Designing a minibinder against a NUDIX hydrolase

The surface this binder covers, on a NUDIX hydrolase from Hyphomicrobiales, consists of helices near the end of the target's chain, their adjoining loops and an acidic turn between strands. The binder has 89 residues and lays a sheet of strands against this patch. Nothing here was measured: structures and binding effects alike are computational predictions.

Target sequence: MIPPSTTLMEKKKNRLDDGRYLQVAALAYRVEHDDLQVLLVTSRRTRRWVLPKGWPIPGKTLPEAAKQEAWEEAGIKGHIQPEPVGCYFYQKNDMGKNKDKTGLFRVAVYALAFSHQEKNWPECKERSLEWVSPEIAAARVREPDLQKLLAAFPAYIAHKNP

Starting binder: MEIILRNNRAIVYENVFPIKNKKGKTYRLRLRIVVFIDKKDNKPKVFGISAVLIEVSKGGKTATIYVSTLKKDLEEGKKIVEEVKKKYQ

This is the structural model for those sequences.
């Protein structure tokens, strides 16, 4: 659980010129049994399939922050790409205990080439993890732009590794 | 094509074509088509076509994976979209 004061300060620092809040996500991928797979995790509260994501971290680049979230949420280590694959948007209208999370968000997505998974990591007991093909991942997430990004990911990887 | 996943948001179709080049090397060309169901009108909208050429090695080891979207596959995908629309009218 993120302390309210820390979350509020991060939202202030990460507000874009258009009023949206910036977050970062890691799209971890691997080749397993001749198949391209990507990693999804369940969100804590709604238990929806999502990418590991979080706020930018002061003193770190955006891809470095996304890599940190992959480790914290899924225990994943690897090599993160410096340029984003793309972005997606979501709106959070939850007026519950975390009011500072209400708003329109833009999530920058960075591809992370999987190396290994740690045995223990901060959120290992809080989230389910699944490695699936990009096409299956696109069908499981709910955000339309994320669905499109995942469905296009095989083409992105093909262009990066000609 | 076979349906490998269907839920209230998406349908994923797959077809796999065996390919053997002139040197006798065997590949699998895996075509997948992702169709999203638009929540506003409950109608299928094709989003993506994935074509992967998978080299099949002797001994069962993982082959090199190539992931590409071909222009030809995109036009073929448009035809498949119309077929899918007929099926789900």
């Amino acid at each position: 659980m993120i302390p309210p004061s820390t979350t509020l300060m991060e939202k202030k620092k990460n507000r874009l010129d258009d009023g949206r809040y910036l977050q970062v996500a890691a799209l971890a991928y691997r080749v397993e049994h001749d198949d391209l797979q990507v990693l999804l995790v369940t969100s804590r509260r709604t238990r929806r399939w999502v990418l590991p994501k979080g706020w930018p971290i002061p003193g770190k680049t955006l891809p470095e922050a996304a890599k940190q979230e992959a480790w914290e949420e899924a225990g994943i280590k690897g090599h993160i790409q410096p340029e984003p694959v793309g972005c997606y948007f979501y709106q959070k209208n939850d007026m519950g205990k975390n009011k500072d999370k209400t708003g329109l968000f833009r999530v920058a997505v960075y591809a992370l080439a999987f190396s290994h998974q740690e045995k223990n990591w901060p959120e290992c007991k809080e989230r389910s993890l699944e490695w699936v093909s990009p096409e299956i991942a696109a069908a499981r997430v709910r955000e339309p732009d994320l669905q499109k990004l995942l469905a296009a990911f095989p083409a992105y990887i093909a262009h990066k590794n000609p | 094509m076979e349906i490998i996943l269907r839920n209230n948001r998406a349908i994923v179709y797959e077809n796999v074509f065996p390919i053997k080049n002139k040197k006798g090397k065997t590949y699998r060309l895996r075509l997948r088509i992702v169709v999203f169901i638009d929540k506003k009108d409950n109608k299928p909208k094709v989003f993506g076509i994935s074509a992967v050429l998978i080299e099949v090695s002797k001994g069962g080891k993982t082959a090199t994976i190539y992931v590409s979207t071909l222009k030809k596959d995109l036009e073929e995908g448009k035809k498949i979209v119309e077929e899918v629309k007929k099926k789900y009218q």

Each round makes a change, or a pair of changes, to the template, meaning the best binder so far, and is judged against it.

Round 1. Identify the impact of L5E on binding strength. Prediction: Binding strength increases greatly. On the binder's first strand, leucine rests against target I136 and A139. Glutamate keeps the I136 contact, gives up A139 and forms a salt bridge with target R140, a charge pairing that probably drives the gain. Elsewhere, binder I4 reaches I136 and binder R30 hydrogen-bonds to the backbone of target D34, while binder R32 loses its bond to target S133. L5E enters the template.

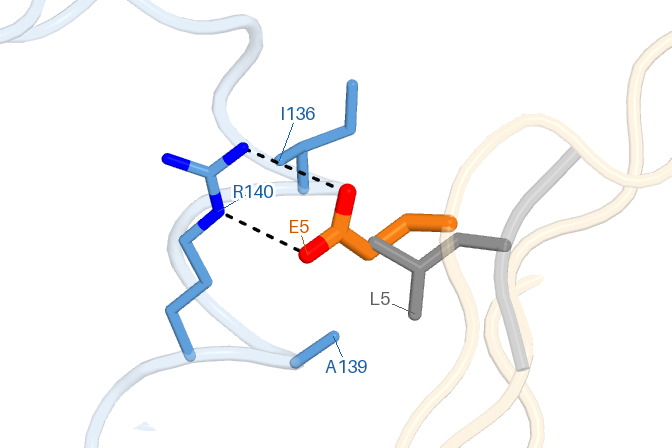
L5E beside target I136, A139 and R140, with the old side chain gray, the new one orange and target residues blue. Dashes in these pictures mark polar contacts in a single prediction; the text goes by what most predictions agree on, which may be fewer bonds.

Round 2. Does the F36V variant gain or lose affinity for the target? Prediction: It loses a great deal. The phenylalanine, on the third strand, lies against target A138 and Q147. With valine, no reliable bound arrangement emerges, perhaps because the shorter side chain cannot span the gap to those helices. F36 stays.

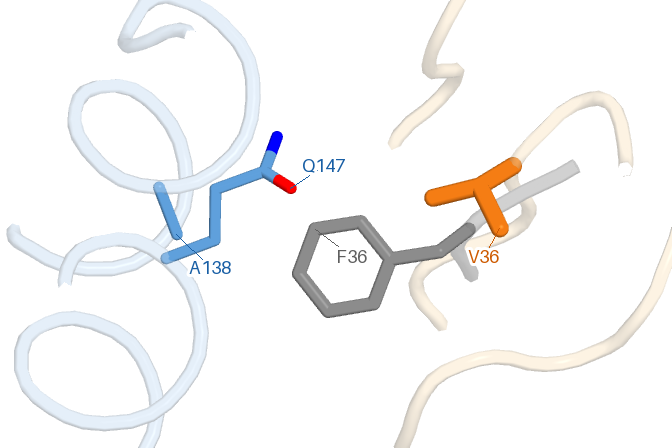
F36V overlaid on the earlier pose, with target A138 and Q147.

Round 3. How would binding shift if the binder took on S50K? Prediction: It would likely weaken sharply. Serine on the fourth strand hydrogen-bonds to target E135. Lysine forms salt bridges with target D35 and E135 and touches P154, but binder R30 and I54 lose contacts with the acidic turn. The charge suits this surface, so the trouble may be a long side chain disturbing its neighbors. S50 stays.

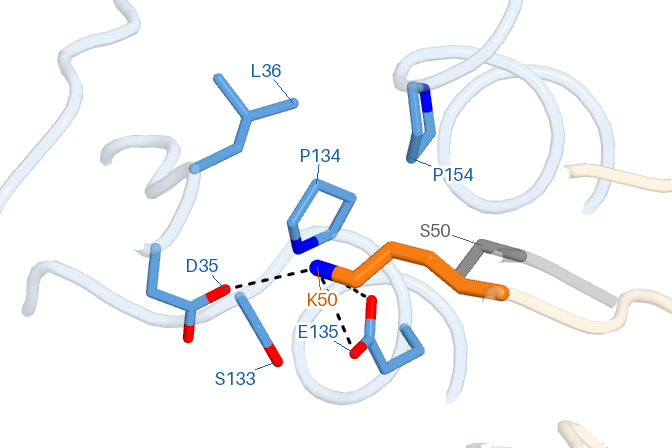
S50K with target D35, E135, P154 and nearby residues.

Round 4. What happens to binding when the binder carries E5N and R30P? Prediction: Binding probably deteriorates badly. The template pairs E5 with target R140, and R30, on the third strand, with target D35. The variant removes both charges and has no dependable pose. Proline also tends to disrupt strands, but the blame cannot be divided between the changes. Neither is kept.

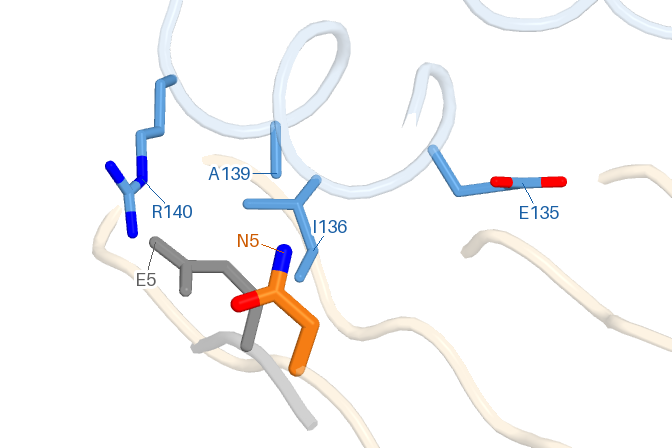
E5N overlaid on the earlier pose, with target I136, A139 and R140.

Round 5. Does T64I improve recognition of the target? Prediction: Yes, recognition improves. Neither threonine nor isoleucine at this fifth-strand position touches the target consistently, and the only addition is binder F36 meeting target A139. The contacts do little to explain the gain. T64I joins the template.

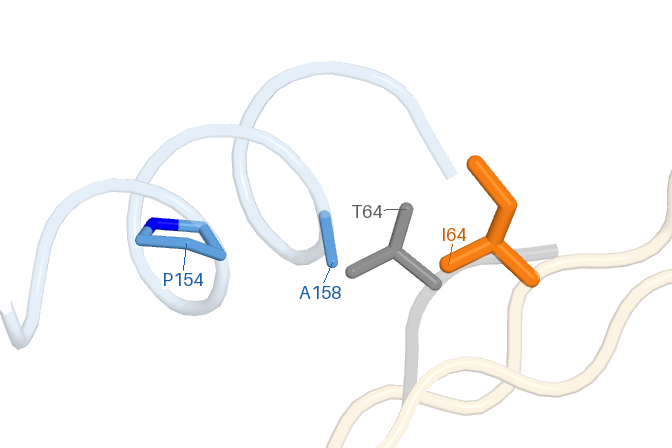
T64I near target P154 and A158.

Round 6. What does R30A do to the binder's affinity? Prediction: Lowers it severely. Arginine forms a salt bridge with target D35 and a hydrogen bond to the D34 backbone. Alanine's side chain can make neither, and the complex cannot be modelled with confidence. This lone change suggests that R30 anchors the binder at the acidic turn, and the template retains it.

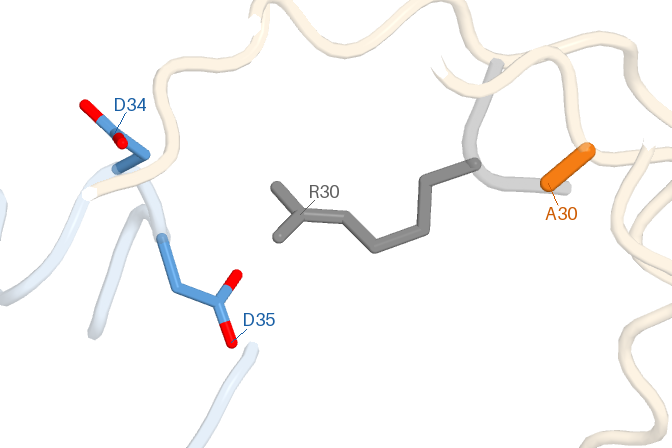
R30A overlaid on the earlier pose, with target D34 and D35.

Round 7. Identify the impact of A10M on binding strength. Prediction: Binding strength decreases steeply. The second-strand alanine sits against target A139, whereas the methionine variant finds no convincing placement. Alanine facing alanine implies a close approach, probably with little room for a longer side chain. A10 stays.

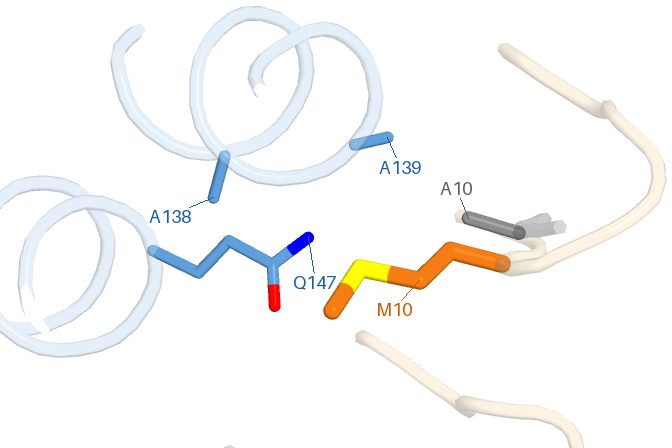
A10M with target A138, A139 and Q147.

Round 8. Does the K39P variant gain or lose affinity? Prediction: Neither; affinity is essentially unchanged. The position lies in a binder loop and has no lasting target contact with either residue, which may be why proline is tolerated. The template keeps K39.

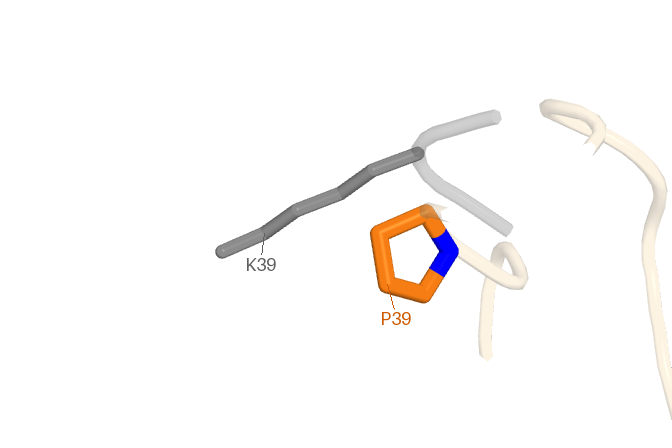
K39P, with no target residue close enough to be drawn.

Round 9. How would binding shift if the binder took on E5F and S68T? Prediction: It would likely weaken. Phenylalanine covers target I136, A139 and R140 but forfeits the salt bridge. On the fifth strand, where serine had no steady partner, threonine hydrogen-bonds to the backbone of target A155. Binder K72 also comes near the like-charged target K148. The lost charge pair is a plausible cause, consistent with round 1, though it is not isolated here. Both changes are dropped.

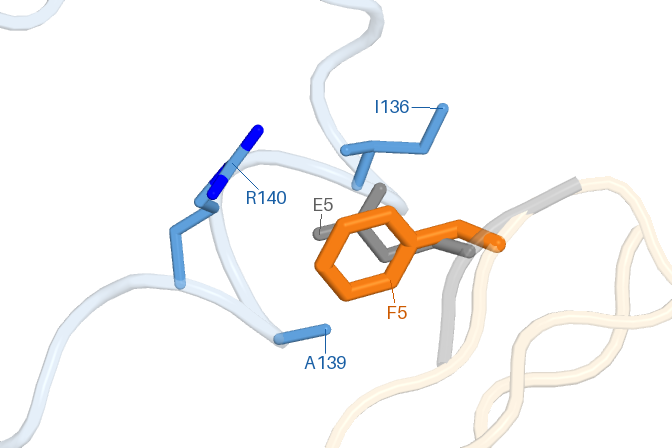
E5F with target I136, A139 and R140.

Round 10. What happens to binding when the binder carries I4E? Prediction: Binding probably deteriorates markedly. The first-strand isoleucine leans on target I136, and with glutamate the binder's placement becomes uncertain. Although this is next door to E5, the position seems to need a nonpolar side chain, whether for that contact or for the binder's own fold. I4 stays.

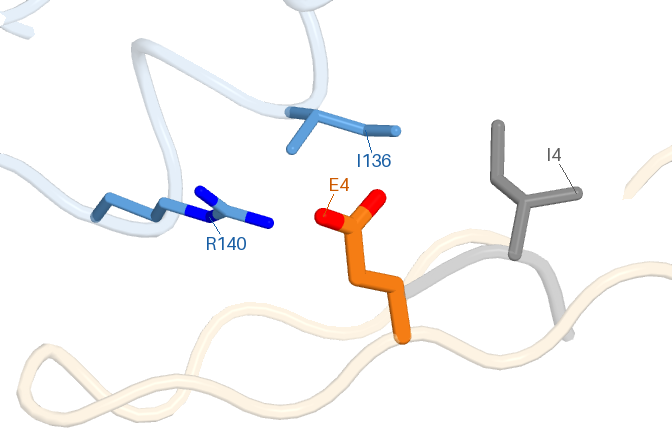
I4E overlaid on the earlier pose, with target I136 and R140.

Round 11. Do R30L and R32Y together improve recognition of the target? Prediction: No, recognition worsens greatly. These third-strand arginines face target D34, D35 and E135, with R32 bridging the latter two. Leucine and tyrosine offer bulk without positive charge, and no trustworthy pose results. Since losing R30 alone was costly in round 6, the share due to R32Y is unknown. Both arginines remain.

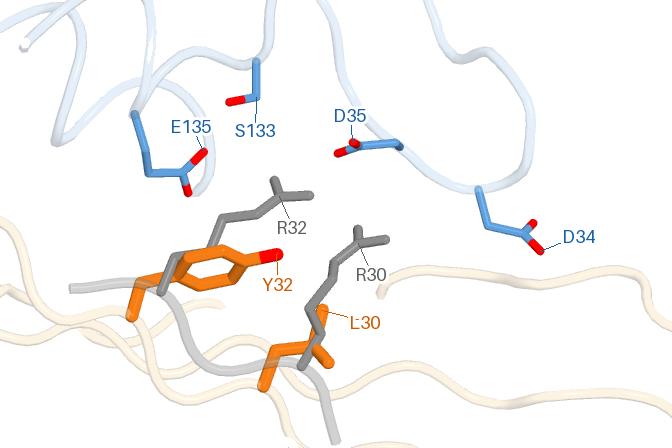
R30L and R32Y overlaid on the earlier pose, with target D34, D35, S133 and E135.

Round 12. What does S50G do to the binder's affinity? Prediction: Lowers it. Serine's hydrogen bond to target E135 disappears, and glycine makes no stable contact in its place. The missing hydroxyl is a likely reason, and glycine may also loosen the strand. The change is discarded.

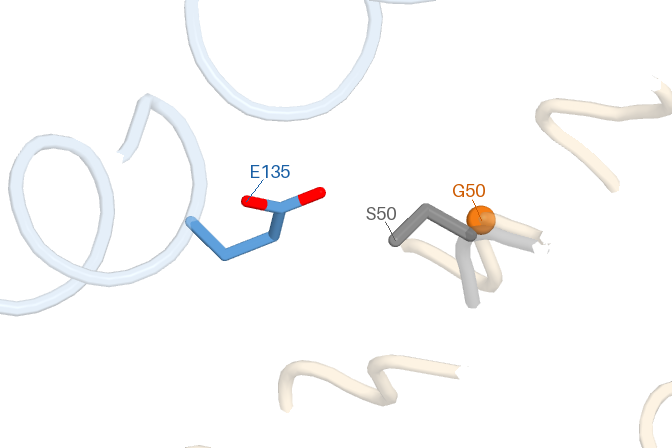
S50G with target E135.

Round 13. Identify the impact of S50A on binding strength. Prediction: Binding strength decreases. Alanine touches target P154 but cannot hydrogen-bond to E135, and binder F36 and F47 lose touch with target A139 and Q147, respectively. Taken with lysine and glycine, this suggests that the position suits a small side chain bearing a hydroxyl. Serine remains.

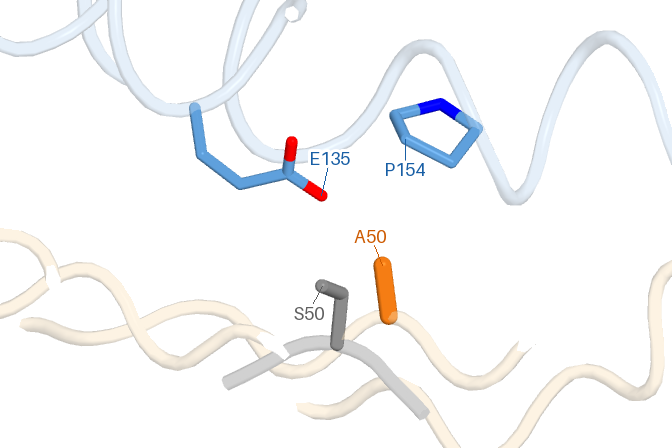
S50A with target E135 and P154.

Round 14. Does the variant with G48Y and V52Y gain or lose affinity? Prediction: It gains affinity. Neither original fourth-strand residue engages the target steadily. Y48 now lies across target K148, A151 and A152, while Y52 meets target P154 and hydrogen-bonds to E135. The pose shifts: binder V34 and F36 reach target A151 and binder R30 forms a salt bridge with target D34, as some earlier contacts lapse. The rings plausibly fill unused space, though the credit belongs to the pair. Both enter the template.

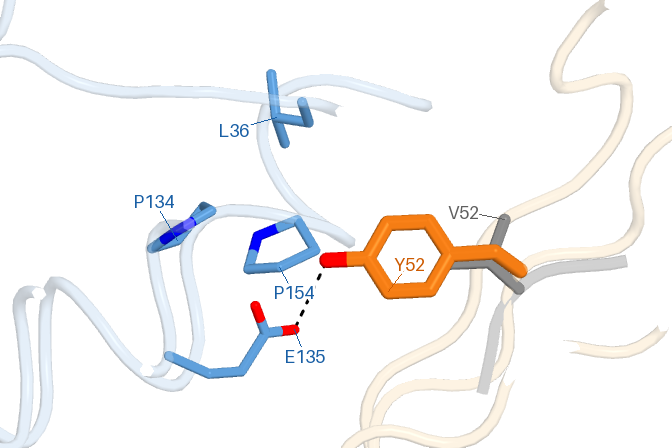
V52Y with target L36, P134, E135 and P154.

Round 15. How would binding shift if the binder took on Y52L? Prediction: It would likely weaken. Leucine gives up tyrosine's contacts with target E135 and P154 and only grazes D34 and D35. The fifth strand picks up target V31, L36 and A158, but binder R30 loses its salt bridge to D34. Tyrosine's reach and hydroxyl appear to matter in their own right, and Y52 stays.

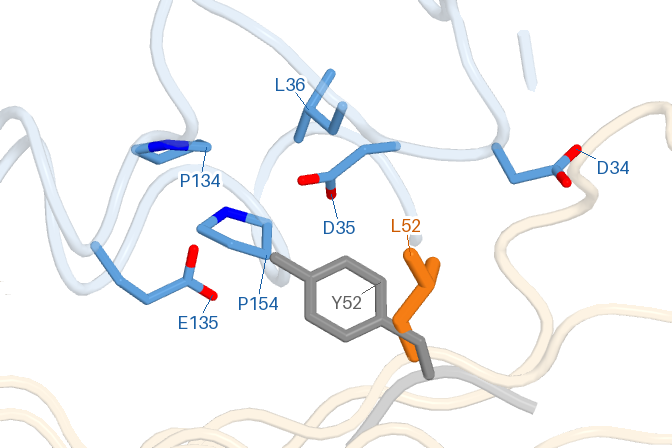
Y52L with target D34, D35, E135, P154 and nearby residues.

Round 16. What happens to binding when the binder carries R32L and F36Q? Prediction: Binding probably deteriorates. Leucine still touches target E135 but loses arginine's salt bridges to it and to D35. Glutamine hydrogen-bonds to target Q147, replacing the ring's packing against A138, Q147 and A151. Binder R30 also loses its bonds to target D34. Either change could be responsible, and neither is kept.

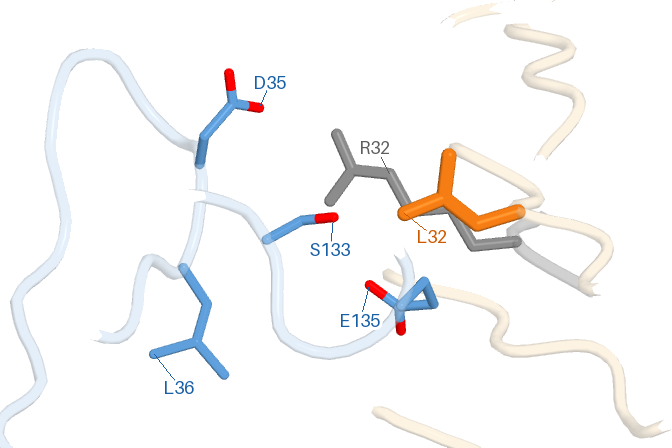
R32L with target D35, L36, S133 and E135.

Round 17. Does V46E improve recognition of the target? Prediction: No; recognition is about the same. Valine on the fourth strand has no regular target partner. Glutamate forms a salt bridge with target K148, while binder V34 loses contact with target A151. The effects may cancel, or an exposed charge pair may simply be worth little. The template keeps V46.

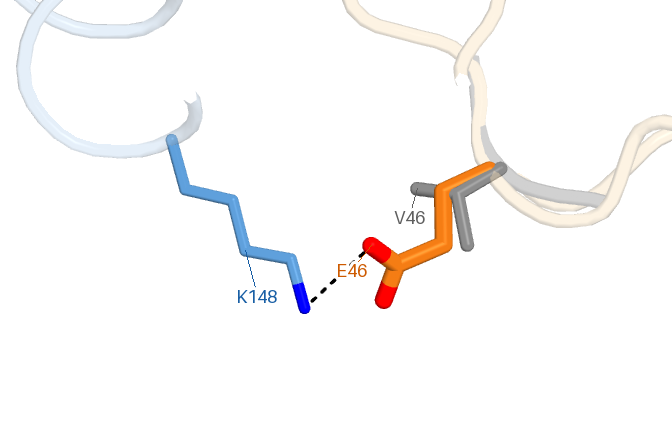
V46E with target K148.

The best design overall is the template from round 14, carrying L5E, G48Y, V52Y and T64I. It has a confidently modelled interface and is predicted to bind far better than the starting binder.

Final binder: MEIIERNNRAIVYENVFPIKNKKGKTYRLRLRIVVFIDKKDNKPKVFYISAYLIEVSKGGKTAIIYVSTLKKDLEEGKKIVEEVKKKYQ

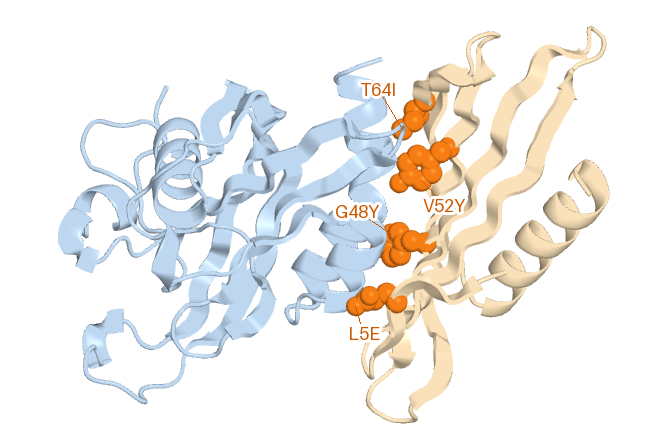
The final complex, with the target pale blue, the binder pale orange and side chains that differ from the start as orange spheres.

For this target, the predictions favor complementary charges around a closely fitted, largely nonpolar patch. Binder position 5 does best with glutamate facing target R140. Arginine is favored at binder position 30, and probably at 32, facing the acidic group of target D34, D35 and E135. Along the target's helices, the binder is best served by nonpolar I4 against I136, small A10 against A139, and aromatic F36 against A138, Q147 and A151.

On the binder's fourth strand, the predictions favor tyrosines at 48 and 52, adopted together, with Y52 hydrogen-bonding to target E135. Serine is preferred at 50, although it was only tested before the tyrosines arrived, and in the final model it rests on target P154. Isoleucine is favored at binder position 64, where it ends up against target D34 and D35.

The changes to avoid are those that remove the binder's charges at 5 or 30, put an acid at 4, lengthen the side chains at 10 or 50, or take away the rings at 36 or 52. A new salt bridge does not by itself promise stronger predicted binding, particularly when existing contacts are lost along the way.